Q: Which residue stands out at this site on the SMODS domain-containing nucleotidyltransferase from Bacillota?

A: A tyrosine on a target strand, beside a helix bearing isoleucines. The structures and binding outcomes here are all computed predictions, with nothing measured.

Q: The target sequence is: MSSKVTKNNHPMDVDTISLISKRYKTITKAVNEDFWNSSSETSHSRYVGSYGRGTAIGTSDLDVLFELPNEEYDHFTSLNGNGPSRLLQAVKNAILDTYPKTDVKGDGQVVVVKFSDGMKFEILPAFRNLDWFENWDGTYTYPVDCQVKLTHFYT

The starting minibinder is: MSKKAKKFIKYIKEKGWPYVVDYDDDGNAMIFVASEEPIDPKKFGIDEDPDSNPDTPFALFRFPKKDNQ

Structure prediction before any mutation:
Amino acid sequence: MSSKVTKNNHPMDVDTISLISKRYKTITKAVNEDFWNSSSETSHSRYVGSYGRGTAIGTSDLDVLFELPNEEYDHFTSLNGNGPSRLLQAVKNAILDTYPKTDVKGDGQVVVVKFSDGMKFEILPAFRNLDWFENWDGTYTYPVDCQVKLTHFYT
Amino acid sequence: MSKKAKKFIKYIKEKGWPYVVDYDDDGNAMIFVASEEPIDPKKFGIDEDPDSNPDTPFALFRFPKKDNQ
């Protein structure tokens, strides 16, 4: 018995994927402009997606890890006890500069971007941990108490 | 578009999976794919890990511009 080939019966259509791509690039650029003085639409962000794994309540969530400059870690950890919350606020404000009418909120260790069509992006700020030679050691530091599984980045 | 990206798109088309091809400001190809199974990036000569989660049906594959381009 030959196996069945799924043609166009995928759960996600091309219009949805196109919109995801556009919004991913726009969010990436918005954060890069504020934190990296860069107009890149692709640098420093990674799609880490947990679609269908219970990270969303009845909707498709798009999990994006966003690497920030280590100078921002130093800055926000020097603040008296509210560093992680202030970091999330800074990321939120970077996105609001591009999407001023969009529902953007800090939520735990992520910034949630909720579009009017119900599409959600969750932006997890992260800092690369460096070894003795200032090379990335394959792991990240996150805002306090965030549980994000990035087990593929051990040194 | 690079040779590696063309091979990848041919594979996606043969599987019947939806995809979108776009480009960043530097001309690197961005291919967002909604697959029914994980895609092994090494079969397509992707040198860096793609933006993917092996447990999800979709991923973002990045194909850099050729060196002399």

What does changing the binder's threonine 56 to tyrosine do?

A: The design ranks about the same and is not kept. Thr56, in a loop, lies against target Gly49 and Ser50; the larger ring keeps only Gly49.

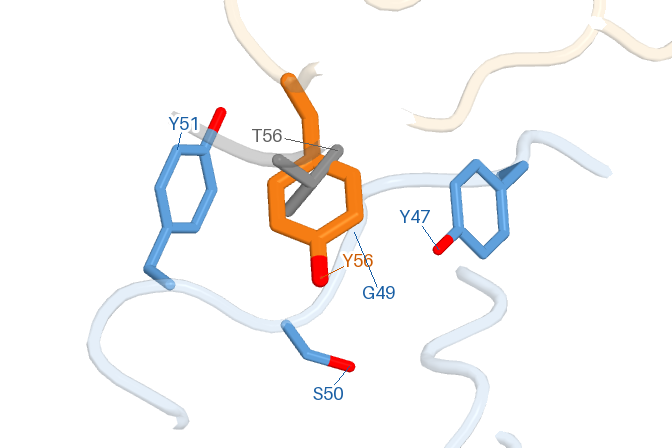
Threonine 56 to tyrosine near target Gly49 and Ser50, with the old side chain gray, the new one orange and target residues blue. The close-ups each come from a single predicted structure, whose polar contacts are dashed; the text counts only contacts that most of the models share.

Q: And leucine 60 to asparagine with arginine 62 to phenylalanine?

A: This ranks lower. On the binder's third strand, Leu60 touches target Tyr24, while Arg62 hydrogen bonds to Tyr24 and the Thr42 backbone. Phenylalanine cannot make those bonds, but the variant's placement is too uncertain to blame either substitution.

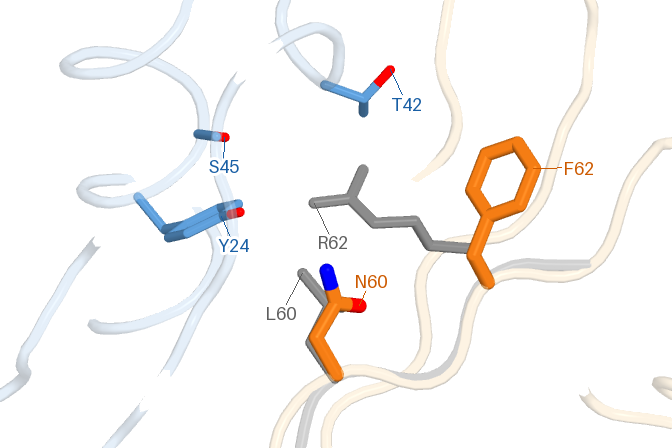
Leucine 60 to asparagine and arginine 62 to phenylalanine, overlaid on the earlier pose by target Tyr24 and Thr42.

Q: What about valine 20 to leucine and phenylalanine 32 to leucine?

A: The modelled interaction gets weaker. These strand residues cover the target helix, Val20 at Ile17 and Ser18, Phe32 at Ile20 and Ser21. The leucines may fit it less well, though no reliable pose emerges.

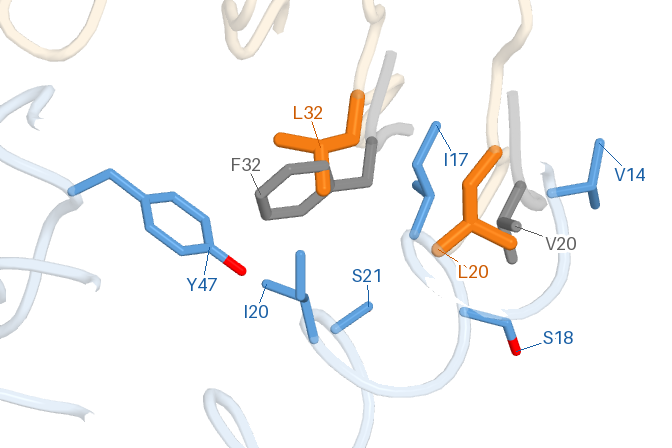
Valine 20 and phenylalanine 32 to leucine, near target Ile17, Ser18, Ile20 and Ser21.

Q: Asparagine 53 to glutamine?

A: The ranking holds level. The longer amide loses this loop's hydrogen bond to the target's Val48 backbone, apparently at little cost.

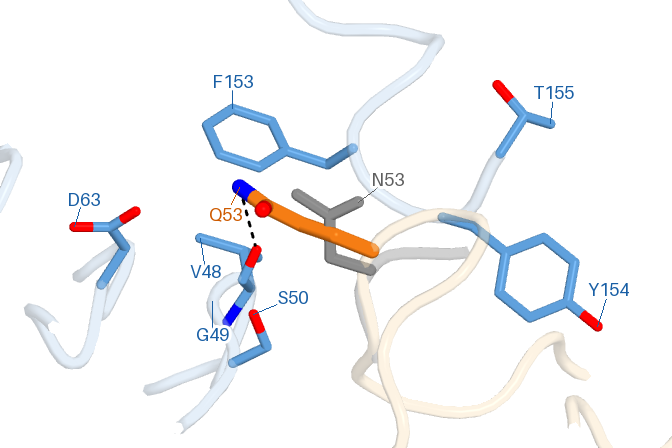
Asparagine 53 to glutamine beside target Val48 and Gly49.

Q: Next door, serine 52 to asparagine?

A: There is no real change. Ser52's backbone bond to target Tyr47 disappears, and asparagine finds no lasting partner. The starting sequence remains the working design.

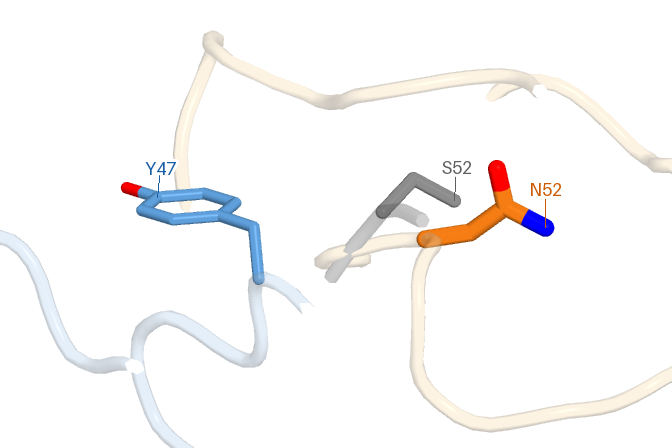
Serine 52 to asparagine beside target Tyr47.

Q: Phenylalanine 58 to leucine?

A: It ranks higher and becomes the working design. On the third strand, phenylalanine touches target Met12, Tyr47, Tyr51 and Leu62; leucine trades the last two for Ile17 and Ile20. Binder Phe32 and Leu60 also reach Tyr47, suggesting that the smaller, branched side chain lets the hydrophobic surfaces settle together.

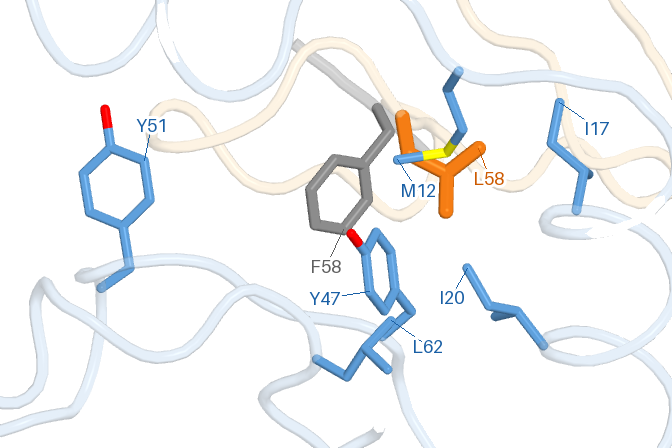
Phenylalanine 58 to leucine among target Met12, Ile17, Ile20 and Tyr47.

Q: Aspartate 51 to glutamine?

A: The rank is essentially unchanged, so aspartate stays. In the working design, this loop residue forms a salt bridge with target Arg46 and bonds to the Tyr47 backbone. Neutral glutamine only grazes them, so those bonds seem dispensable here.

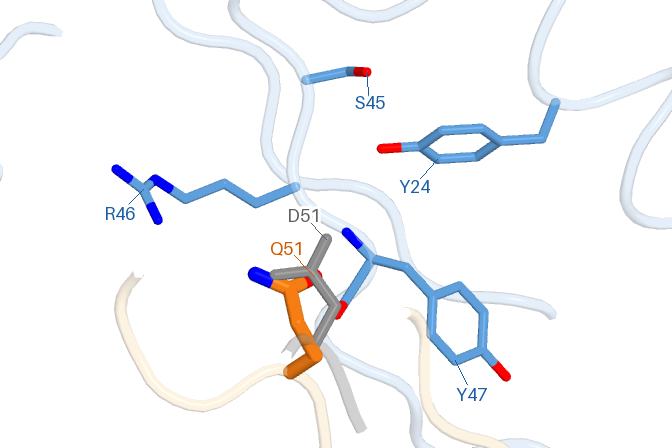
Aspartate 51 to glutamine near target Arg46 and Tyr47.

Q: Phenylalanine 32 to tryptophan?

A: The modelled interaction gets stronger, and tryptophan is carried forward. It preserves phenylalanine's contacts with target Ile17, Ile20, Ser21, Tyr24 and Tyr47, and adds a hydrogen bond to Ser21. A broad ring with an NH donor plausibly suits this greasy patch containing a hydroxyl.

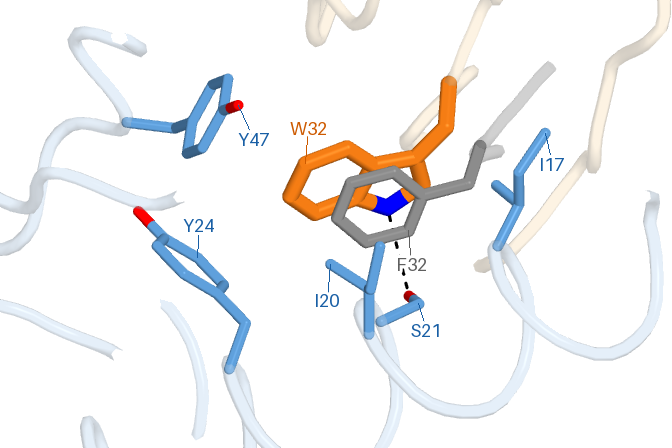
Phenylalanine 32 to tryptophan against target Ile17, Ile20, Ser21, Tyr24 and Tyr47.

Q: Tyrosine 23 to tryptophan with leucine 58 to arginine?

A: That design ranks far lower. The pose shifts, binder position 23 loses its backbone bond to target Lys25, and Arg58 abandons Met12, Ile17 and Ile20. A charge is probably unwelcome in that hydrophobic patch, although the tryptophan may share the blame.

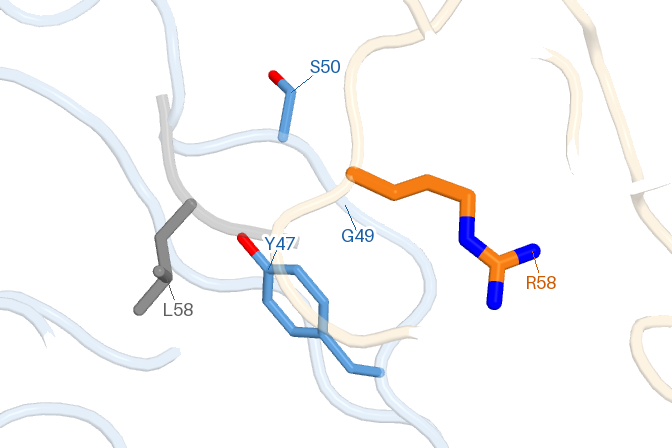
Leucine 58 to arginine near target Tyr47 and Gly49, with the old binder overlaid on the new pose.

Q: Asparagine 53 to tyrosine, leucine 58 to valine and alanine 59 to proline?

A: Together they rank lower. Tyr53 loses the bond to target Val48, and the shorter Val58 no longer reaches Ile20. Pro59 makes no stable contact, where alanine brushes target Tyr47, and may distort its strand. Their effects cannot be separated.

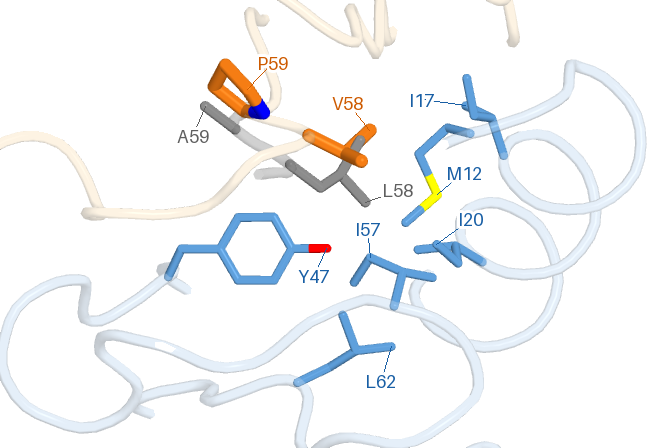
Leucine 58 to valine and alanine 59 to proline near target Met12, Ile17, Ile20 and Tyr47.

Q: Aspartate 25 to methionine with aspartate 51 to glutamate?

A: The pair ranks higher, and both enter the working design. Met25 makes a backbone bond to target Glu41, in a loop that aspartate only skims. Glu51 still lies against target Arg46 and Tyr47, and restores a bond to the Tyr47 backbone that Asp51 lacks by this stage, perhaps through its longer reach.

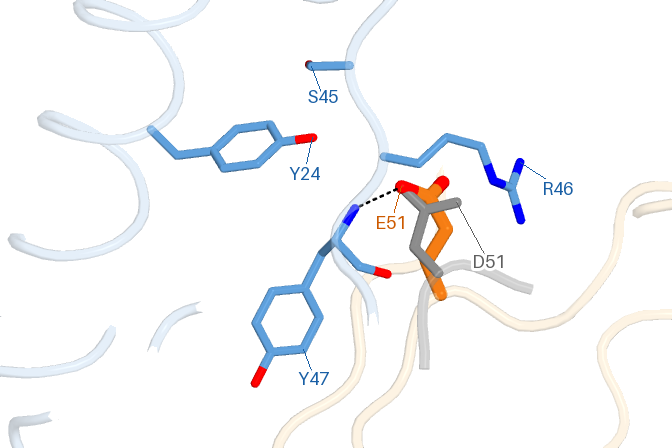
Aspartate 51 to glutamate beside target Arg46 and Tyr47.

Q: Methionine 25 back to aspartate, with glutamate 36 to serine?

A: The ranking hardly moves, and neither is adopted. Asp25 keeps the backbone bond to target Glu41 despite their like charges, and loop position 36 has no consistent contact either way. This hints that Glu51 matters more than Met25 in the previous gain.

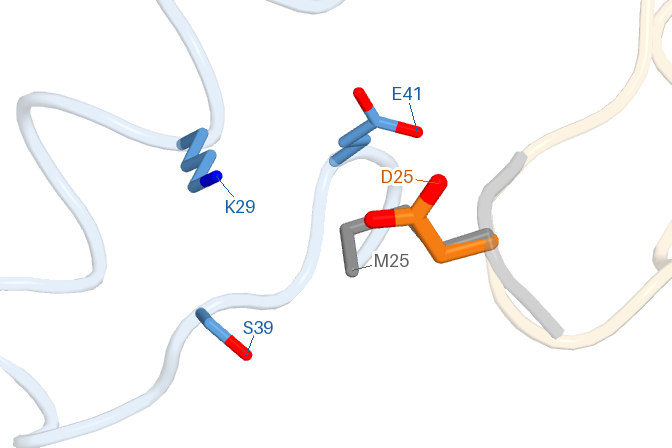
Methionine 25 to aspartate near target Ser39 and Glu41.

Q: Methionine 25 to aspartate, now with aspartate 49 to glutamate and threonine 56 to serine?

A: The modelled interaction strengthens, making this the working design. Asp25 now hydrogen bonds to target Ser40 and Thr42, whose hydroxyls suit a carboxylate. Position 49 gives up its backbone bond to target Arg46, while position 56 moves from skimming Tyr47 to touching His10. Binder Gly16 and Pro18 also engage the target's N-terminal stretch. No single substitution can claim the credit.

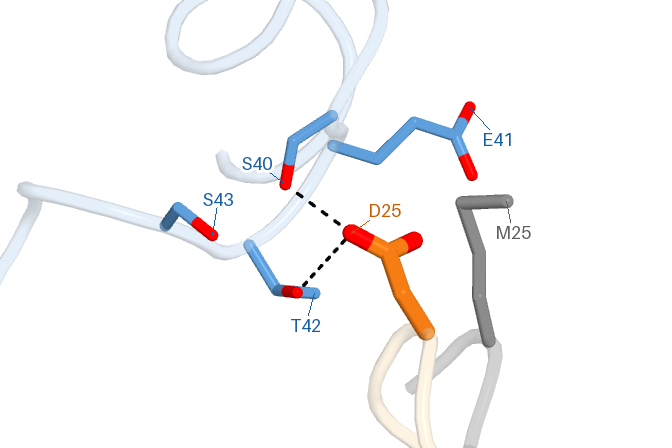
Methionine 25 to aspartate near target Ser40 and Thr42, with the old binder overlaid on the new pose.

Q: Glycine 16 to valine with glutamate 51 to glycine?

A: The result ranks lower. In a shifted pose, Val16 loses glycine's backbone bond to target Ser3, and Gly51 loses the hold on Arg46 and Tyr47. Stiffening one loop while loosening another could contribute.

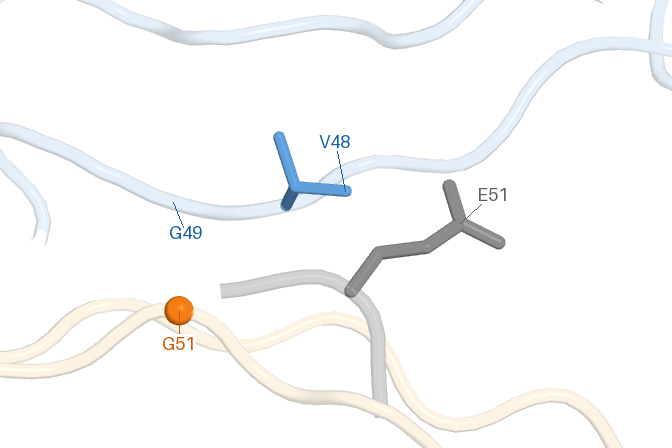
Glutamate 51 to glycine near target Val48 and Gly49, with the old binder overlaid on the new pose.

Q: Proline 57 to methionine?

A: This weakens the modelled interaction. Pro57 nestles against target Val5, Lys7 and Met12, and methionine holds none of them. The pose moves, and binder Gly16 and Pro18 release the target's N-terminal stretch. Proline's compact, rigid ring probably helps organize this loop.

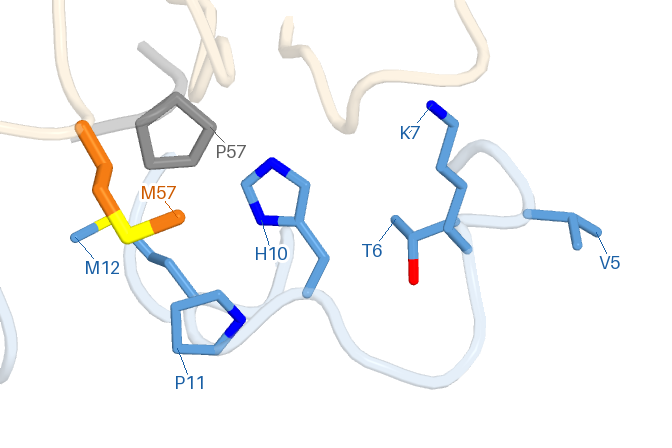
Proline 57 to methionine near target Val5, Lys7 and Met12.

Q: Glutamate 51 to aspartate with proline 57 to glutamine?

A: It also ranks lower. Asp51 touches target Tyr47 and Val48 but loses Arg46 and the hydrogen bond, while Gln57 only brushes His10 and Met12. The pose shifts and the same N-terminal contacts vanish, consistent with a role for proline, though aspartate may contribute.

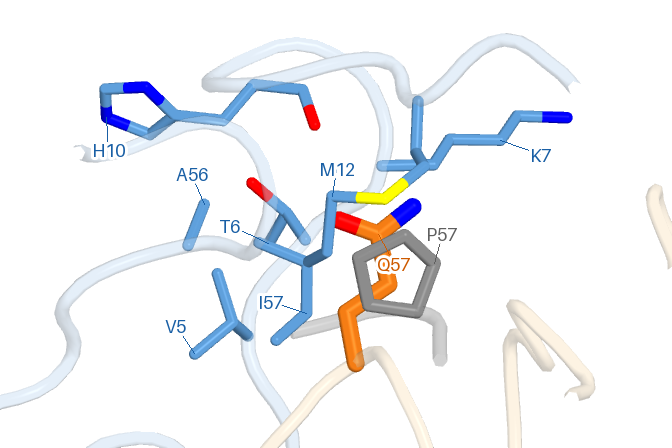
Proline 57 to glutamine near target Val5, Lys7, His10 and Met12.

Q: Which design is best overall?

A: The working design with Trp32, Glu49, Glu51, Ser56 and Leu58 ranks far higher than the start, with a confidently predicted interface.

Its sequence is: MSKKAKKFIKYIKEKGWPYVVDYDDDGNAMIWVASEEPIDPKKFGIDEEPESNPDSPLALFRFPKKDNQ

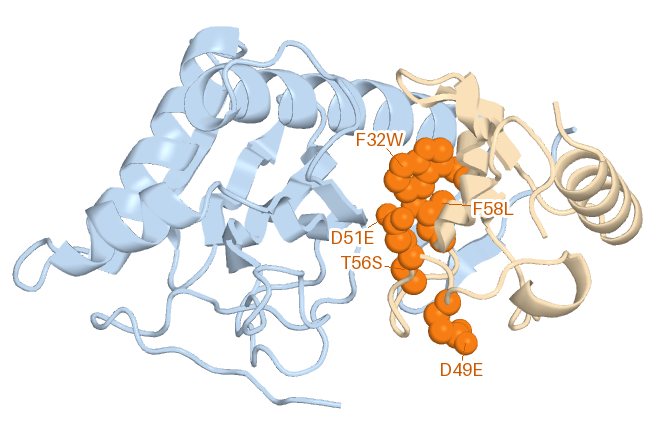
The final complex, target pale blue and binder pale orange, with side chains that differ from the start as orange spheres.

Q: What does this target want from a binder?

A: The predictions favor a hydrophobic center against target Met12, Ile17, Ile20 and Tyr47: a branched leucine at binder position 58, and at 32 a tryptophan that also bonds to Ser21. Binder Pro57 suits the target's N-terminal stretch.

Around that center, with less certainty because the substitutions come in groups, they favor binder Glu51 by the Tyr47 backbone, Arg62 by Tyr24, and retaining Gly16, Val20 and Leu60. Binder positions 25, 52, 53 and 56 tolerate some variation. They argue against replacing Pro57 and, more tentatively, against a charged or shorter side chain at 58 or losing the aromatic ring at 32.